The target was a type II toxin-antitoxin system RelE/ParE family toxin from Parabacteroides: MVNARAIIWDEEVLQELEEIADFYDERNGNTRYSSYLLNKFRETIKQAVSFPLSGKATEYPHLRYLIAVPEYSLFYHYSDELITILVLWDNRRNQERLAYTLRNQDPQYLNEPTVPYEKQTSSTNVKD

The starting design was a 63-residue minibinder: QPGESLRERIERRMRRIRTGTARLGILDFDDKTDTDEDILRRYRRLKERGERREPSKVAKYFQ

In silico complex, binder last:
Amino acid sequence: MVNARAIIWDEEVLQELEEIADFYDERNGNTRYSSYLLNKFRETIKQAVSFPLSGKATEYPHLRYLIAVPEYSLFYHYSDELITILVLWDNRRNQERLAYTLRNQDPQYLNEPTVPYEKQTSSTNVKD
Amino acid sequence: QPGESLRERIERRMRRIRTGTARLGILDFDDKTDTDEDILRRYRRLKERGERREPSKVAKYFQ
């Protein structure tokens, strides 16, 4: 029996989700991929609700992430009572930023994740 | 927003929640009946109805 945590959304994430769905629907001329993505996001959030510690840790207390599909990661904050969906992150943007960084040797971008937010927490604590 | 890093986005949104200025929606799932289309449809209904979570009830978990 799941004593379900309430799911709270930063409304910026909901707006981004709508924009993503619209982008693929317009690109593809149908809703097949956007429906697939929305289902994957739902499955991922259900995992976070049931098993908040199953996500990968970040440098921020009680903030973890799950990879919903290769293209998108969901960052969530957890408590005993709530899951708060805080960031929907485009992992391709991370890969593009890494490729730019490697070509241009920008140390800031070396701290951005290339696939998921992992192994970057120690580097991001050096903000000066 | 161009140029906003992942870290900057996390910190901005956490700050807005902590300070009570974030706009926060409630959108739960029914495990047995919800489809992917239901998620987006529910979001649009939430926007239209103006149903929001009181920020103070969420902010206390972000301390």
């Amino acid at each position: 029996m799941v004593n379900a945590r309430a799911i709270i959304w930063d409304e910026e994430v909901l707006q981004e989700l709508e924009e993503i769905a619209d982008f693929y629907d317009e690109r593809n001329g149908n809703t097949r991929y956007s429906s697939y993505l929305l289902n994957k996001f739902r499955e991922t959030i259900k995992q976070a609700v049931s098993f908040p510690l199953s996500g990968k840790a970040t440098e921020y207390p009680h903030l973890r992430y799950l990879i919903a599909v290769p293209e998108y990661s969901l960052f969530y904050h957890y408590s005993d009572e709530l899951i708060t969906i805080l960031v929907l992150w485009d992992n391709r943007r991370n890969q593009e930023r890494l490729a730019y960084t490697l070509r241009n040797q920008d140390p800031q971008y070396l701290n951005e994740p290339t696939v998921p937010y992992e192994k970057q927490t120690s580097s991001t604590n050096v903000k000066d | 927003q161009p140029g906003e890093s992942l870290r900057e986005r996390i910190e901005r949104r956490m700050r807005r929640i902590r300070t009570g200025t974030a706009r926060l929606g409630i959108l739960d799932f029914d495990d047995k009946t919800d489809t992917d289309e239901d998620i987006l449809r529910r979001y649009r209904r939430l926007k239209e109805r103006g149903e929001r979570r009181e920020p103070s009830k969420v902010a206390k978990y972000f301390q």

The binder's first helix lay against target Tyr60, Phe75, Leu86 and Trp89, and its short strand paired with the target strand at Ile7 and Trp9. Its second helix met target Leu14, Glu18, Leu38 and Arg42, while its third reached target Ile8 and Leu82. All structures and outcomes described here were computed, not measured.

## Design 1

Variant Y43R/R52K had a predicted affinity similar to that of the starting design, which remained the incumbent. Binder Tyr43, in the second helix, had rested against target Leu14, Gln15 and Glu18. Arginine kept the Leu14 contact and formed salt bridges with target Glu11 and Glu18, while the loop replacement R52K gave up a bridge to Glu11. These changes may have offset each other.

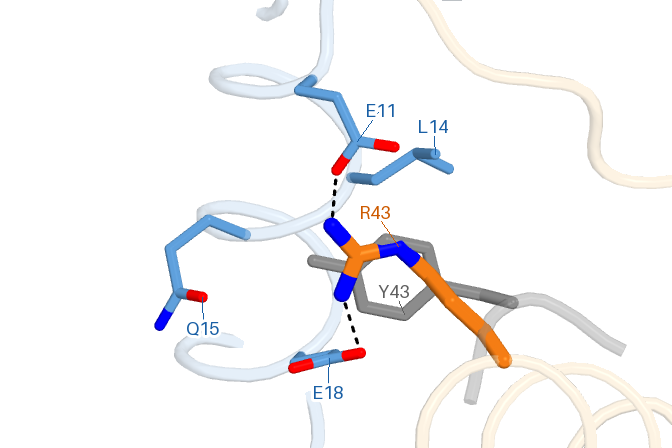
Y43R beside target Glu11, Leu14, Gln15 and Glu18, with the old side chain gray, the new one orange and target residues blue. Each close-up shows one of several predicted models, with close polar atoms joined by dashes; the description keeps to bonds found in a majority of the models.

## Design 2

The modelled interaction between the target and the D36S variant was essentially unaffected, and the replacement was not kept. Binder Asp36, in the second helix, had touched target Ser35 and Asn39. Serine hydrogen-bonded to the Ser35 backbone and contacted target Leu38 and Asn39, suggesting that the negative charge was dispensable.

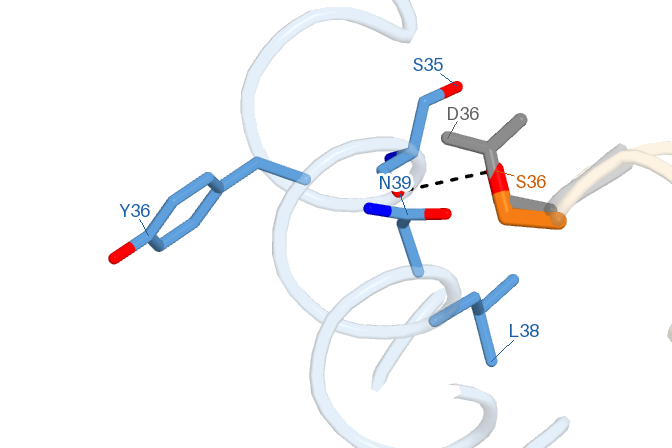
D36S with target Ser35, Tyr36, Leu38 and Asn39.

## Design 3

In terms of predicted binding, E11A was neither a gain nor a loss, so the incumbent stood. Shortening this first-helix residue removed a hydrogen bond to target Tyr60, but also a negative charge near target Glu59. Relief of that repulsion, along with a new salt bridge from binder Asp34 to target Arg42, may have compensated.

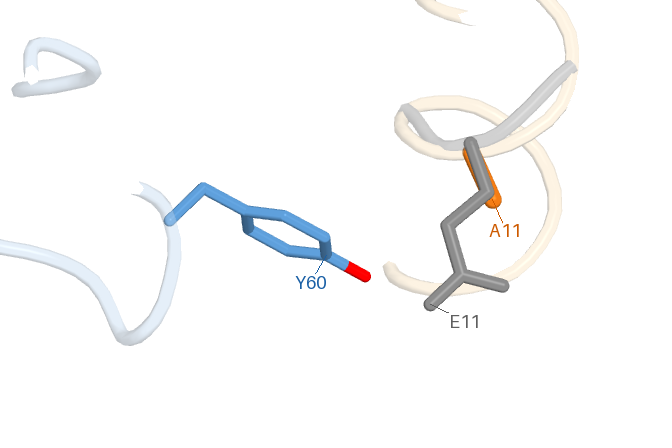
E11A next to target Tyr60.

## Design 4

Variant R23A/D36E had far lower predicted affinity than the incumbent and was discarded. Binder Arg23, just before the strand, had held target Glu11 through a salt bridge and a backbone hydrogen bond. The variant could not be placed reliably, so its contacts were unknown. Loss of the bridge was a plausible cause, but could not be separated from the longer acidic side chain at binder position 36.

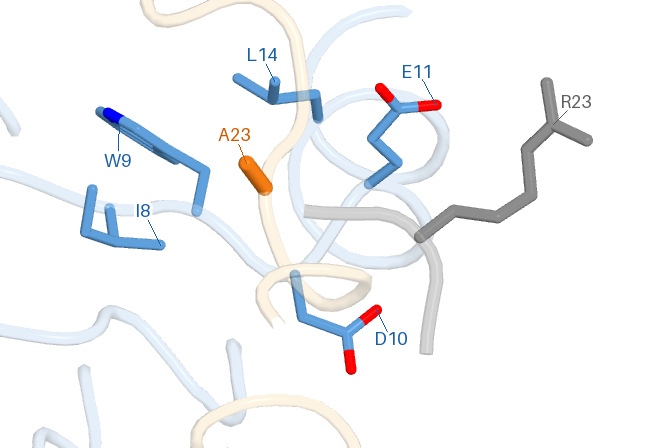
R23A laid onto the earlier design's pose, with target Ile8, Trp9, Asp10, Glu11 and Leu14.

## Design 5

The predicted interaction with the target benefited from I26R, and this design became the incumbent. On the binder strand, Ile26 had only grazed target Ile7 and Ile8, whereas arginine lay against Ala6 and Ile8. Its long aliphatic stem probably covered this nonpolar patch better. Binder Asp34 also gained a salt bridge to target Lys46.

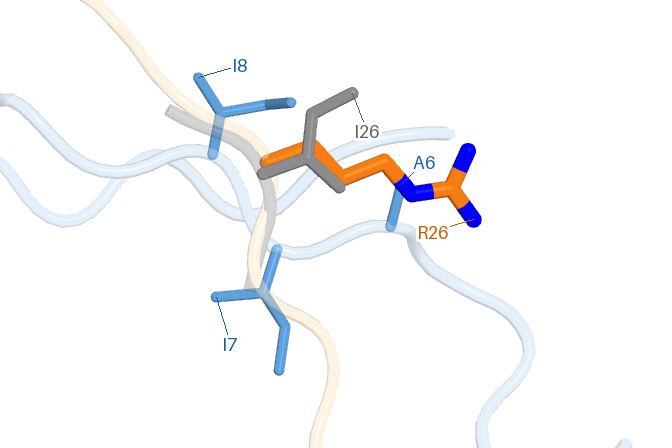
I26R with target Ala6, Ile7 and Ile8.

## Design 6

In terms of predicted binding, G25Y/D36I was a large improvement over the incumbent, and both replacements were carried forward. Binder Tyr25 preserved glycine's backbone hydrogen bond with target Trp9 and added contacts with target Glu11 and Leu14. Binder Ile36 left target Ser35 and Asn39, settling against Leu38 and Arg42.

Neighboring contacts shifted too: binder Ile39 reached target Trp9, and binder Leu40 exchanged target Leu38 for Leu14 and Leu17. Fuller burial of this nonpolar surface was a likely explanation, although neither replacement was tested alone.

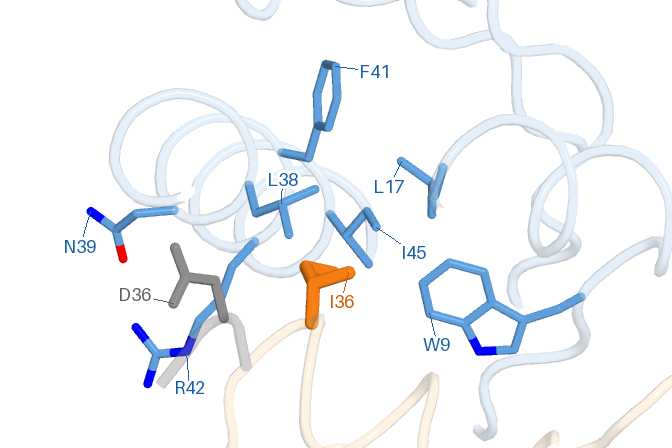
D36I among target Trp9, Leu17, Leu38, Asn39, Phe41, Arg42 and Ile45.

## Design 7

Variant D28N was similar to the incumbent in predicted affinity and was not adopted. In the loop after the binder strand, both acid and amide hydrogen-bonded to the backbone of target Ile7, a contact that apparently needed no charge.

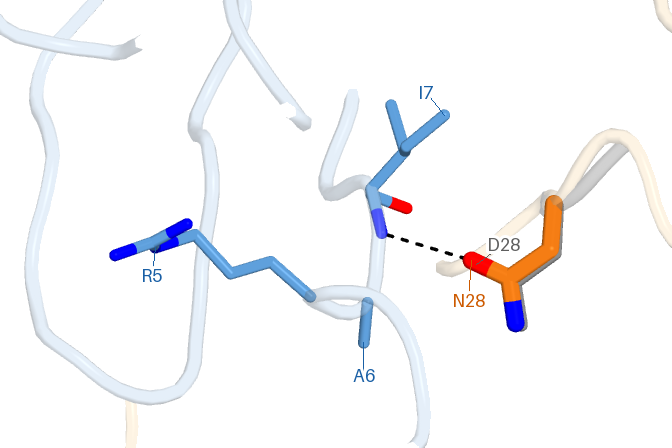
D28N near target Arg5, Ala6 and Ile7.

## Design 8

The computed interaction was little affected by E4M/D28W, leaving the incumbent in place. At binder loop position 4, methionine only brushed target Trp89, as glutamate had. Binder Trp28 lost the hydrogen bond to target Ile7 and found no stable partner, while binder Lys47 gained a salt bridge to target Glu11. The lost bond was presumably minor or compensated.

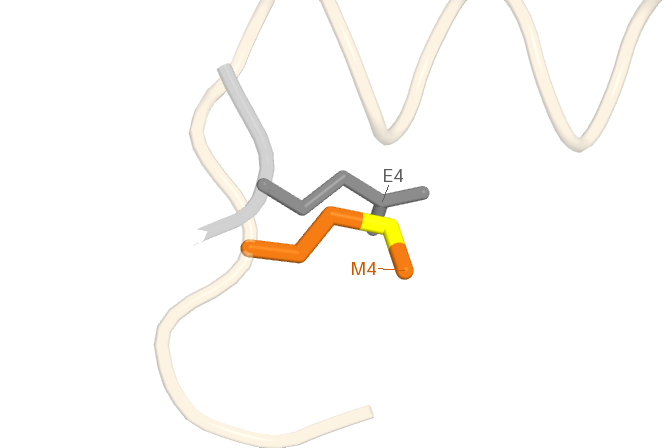
E4M, with no target residue close enough to be drawn.

## Design 9

For predicted binding, R9A was neither a gain nor a loss, and it was not retained. Binder Arg9, in the first helix, had formed a salt bridge with target Glu16 and leaned on Val87 and Trp89, but sat near the target's positive Arg93. Alanine kept only faint contact, perhaps shedding attraction and repulsion in similar measure.

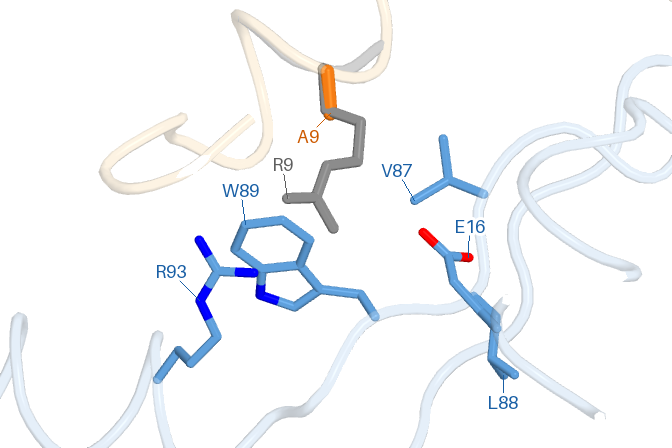
R9A with target Glu16, Val87, Trp89 and Arg93.

## Design 10

Variant Y25R/L27V fell far below the incumbent in predicted affinity and was dropped. Both strand positions kept their backbone hydrogen bonds, and binder Arg25 formed a salt bridge with target Glu11, but both lost contact with target Leu14. This suggested that an ion pair could not substitute for covering that leucine, though each replacement's share remained unresolved.

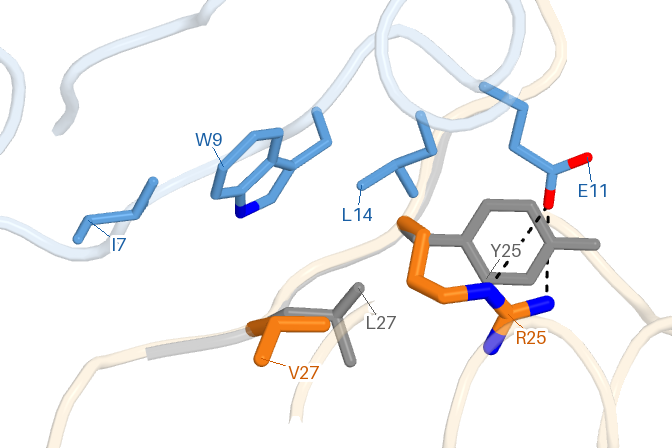
Y25R/L27V with target Ile7, Trp9, Glu11 and Leu14.

## Design 11

The modelled interaction benefited from R53V, which was carried forward. In the incumbent, binder loop residue Arg53 had made no lasting target contact, and valine merely skimmed target Ile8. Binder Lys47 gained a salt bridge to target Glu11, but that had also appeared in design 8 without benefit. The contacts therefore did not clearly explain the gain.

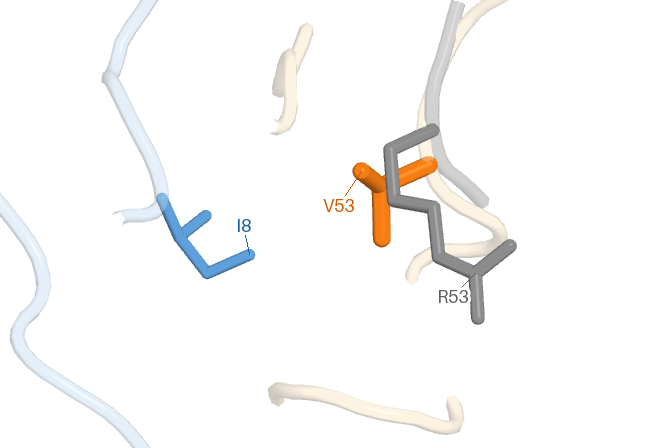
R53V near target Ile8.

## Design 12

In terms of predicted binding, R9A on the new incumbent was neither an advance nor a setback, and arginine stayed. Alanine again weakened contact with target Val87 and Trp89 while removing a like charge near target Arg93. The backbone of binder Glu4 gained a hydrogen bond to Arg93, possibly helping to even the balance.

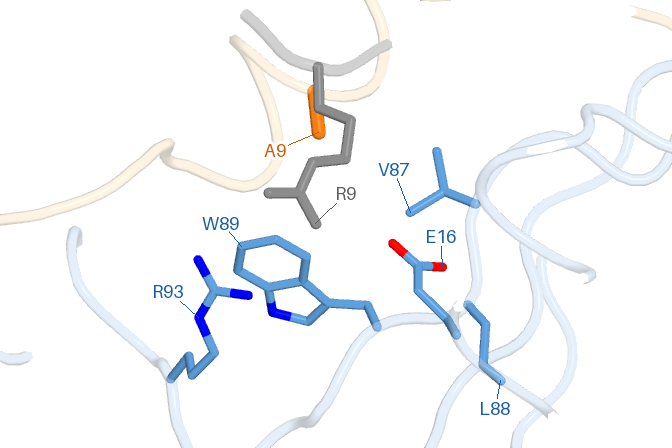
R9A beside target Glu16, Val87, Leu88, Trp89 and Arg93.

## Design 13

Variant D34Y/E37W roughly matched the incumbent's predicted affinity and was set aside. Binder loop residue Tyr34 gave up aspartate's salt bridges to target Arg42 and Lys46 but still hydrogen-bonded to Arg42. In the second helix, binder Trp37 kept contact with target Leu38 and added Ala21, while binder Leu40 lost target Leu17. The aromatic rings seemed only to trade some contacts for others.

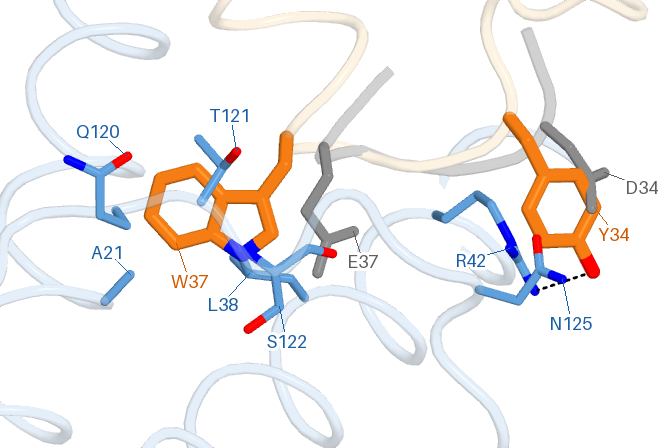
D34Y/E37W with target residues including Ala21, Leu38 and Arg42.

## Design 14

The predicted interaction between the target and the E37F variant was essentially unchanged, so the incumbent remained. Like glutamate, phenylalanine touched target Leu38, and it also reached target Ser35. Extra aromatic surface here appeared to offer little.

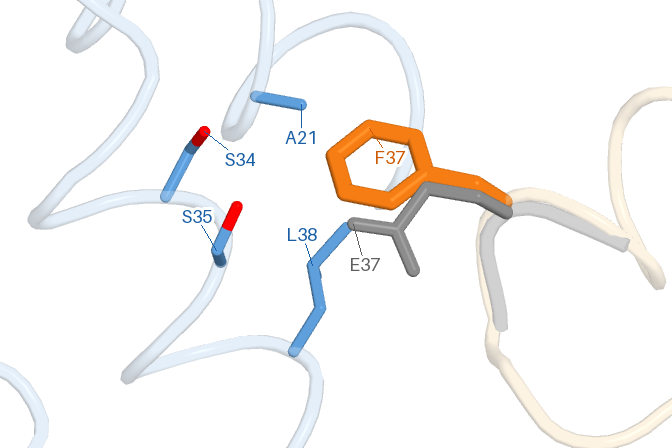
E37F with target Ala21, Ser34, Ser35 and Leu38.

## Design 15

In computed binding, E4Y/R9L was neither a gain nor a loss, and was not kept. Binder Tyr4 stayed at the fringe of target Trp89. Binder Leu9 preserved contact with target Val87 and Trp89 without placing a charge near Arg93, so the absence of a gain suggested that any repulsion there had been modest.

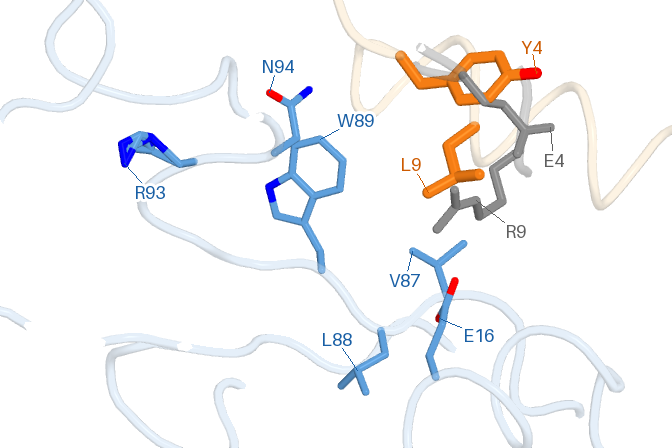
E4Y/R9L with target Glu16, Val87, Trp89, Arg93 and Asn94.

## Design 16

Variant D34Q/I36V had a predicted affinity similar to the incumbent's and did not displace it. Binder Gln34 kept a backbone hydrogen bond to target Arg42 but lost the salt bridges to Arg42 and Lys46. Binder Val36 still sat against target Leu38 and Arg42. The bridges thus seemed dispensable, and a smaller branched side chain adequate.

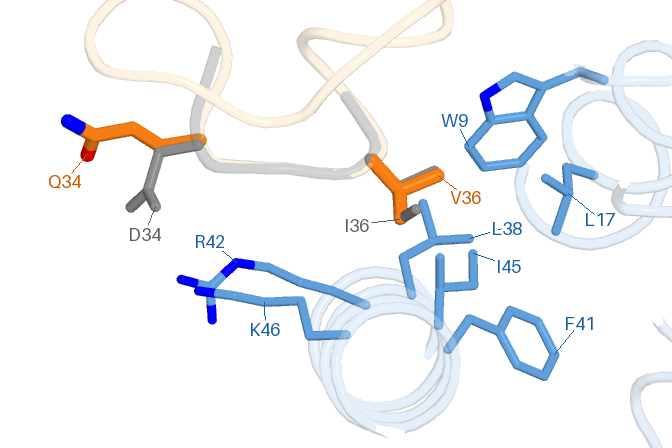
D34Q/I36V with target Trp9, Leu17, Leu38, Arg42 and Lys46.

## Overall best and target preferences

The best design carried G25Y/I26R/D36I/R53V and ranked far above the start in predicted binding: QPGESLRERIERRMRRIRTGTARLYRLDFDDKTDTIEDILRRYRRLKERGERVEPSKVAKYFQ

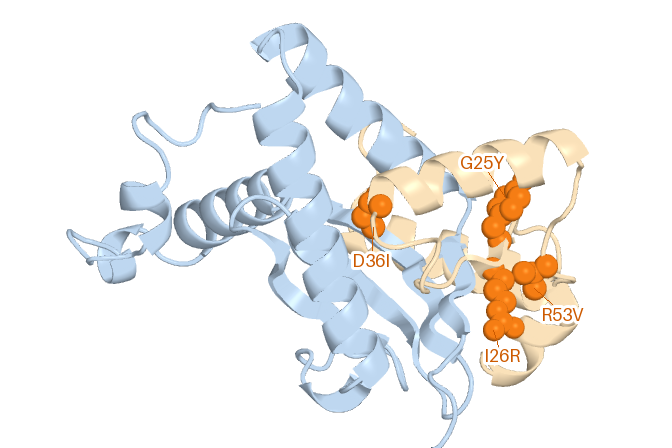
The final complex, with the target pale blue, the binder pale orange and side chains differing from the start as orange spheres.

The predictions favored a binder strand paired with target Ile7 and Trp9, with nonpolar cover over target Leu14, Leu17 and Leu38. Binder Tyr25, Leu27 and Leu40 supplied that cover, together with a branched aliphatic residue at position 36. Arginine was preferred to isoleucine at binder position 26, and valine to arginine at 53. Binder Leu6, Ile10, Met14, Phe29, Val58, Tyr61 and Phe62 provided further hydrophobic contact, and binder Arg13 paired with target Glu12 and Glu16, although these positions were never varied.

Binder positions 4, 9, 11, 28, 34 and 37 tolerated the replacements tried without improving. The predictions argued most strongly against R23A/D36E, which removed the arginine facing target Glu11 while lengthening an acid near target Leu38, and against Y25R/L27V, which drew the strand's side chains away from target Leu14.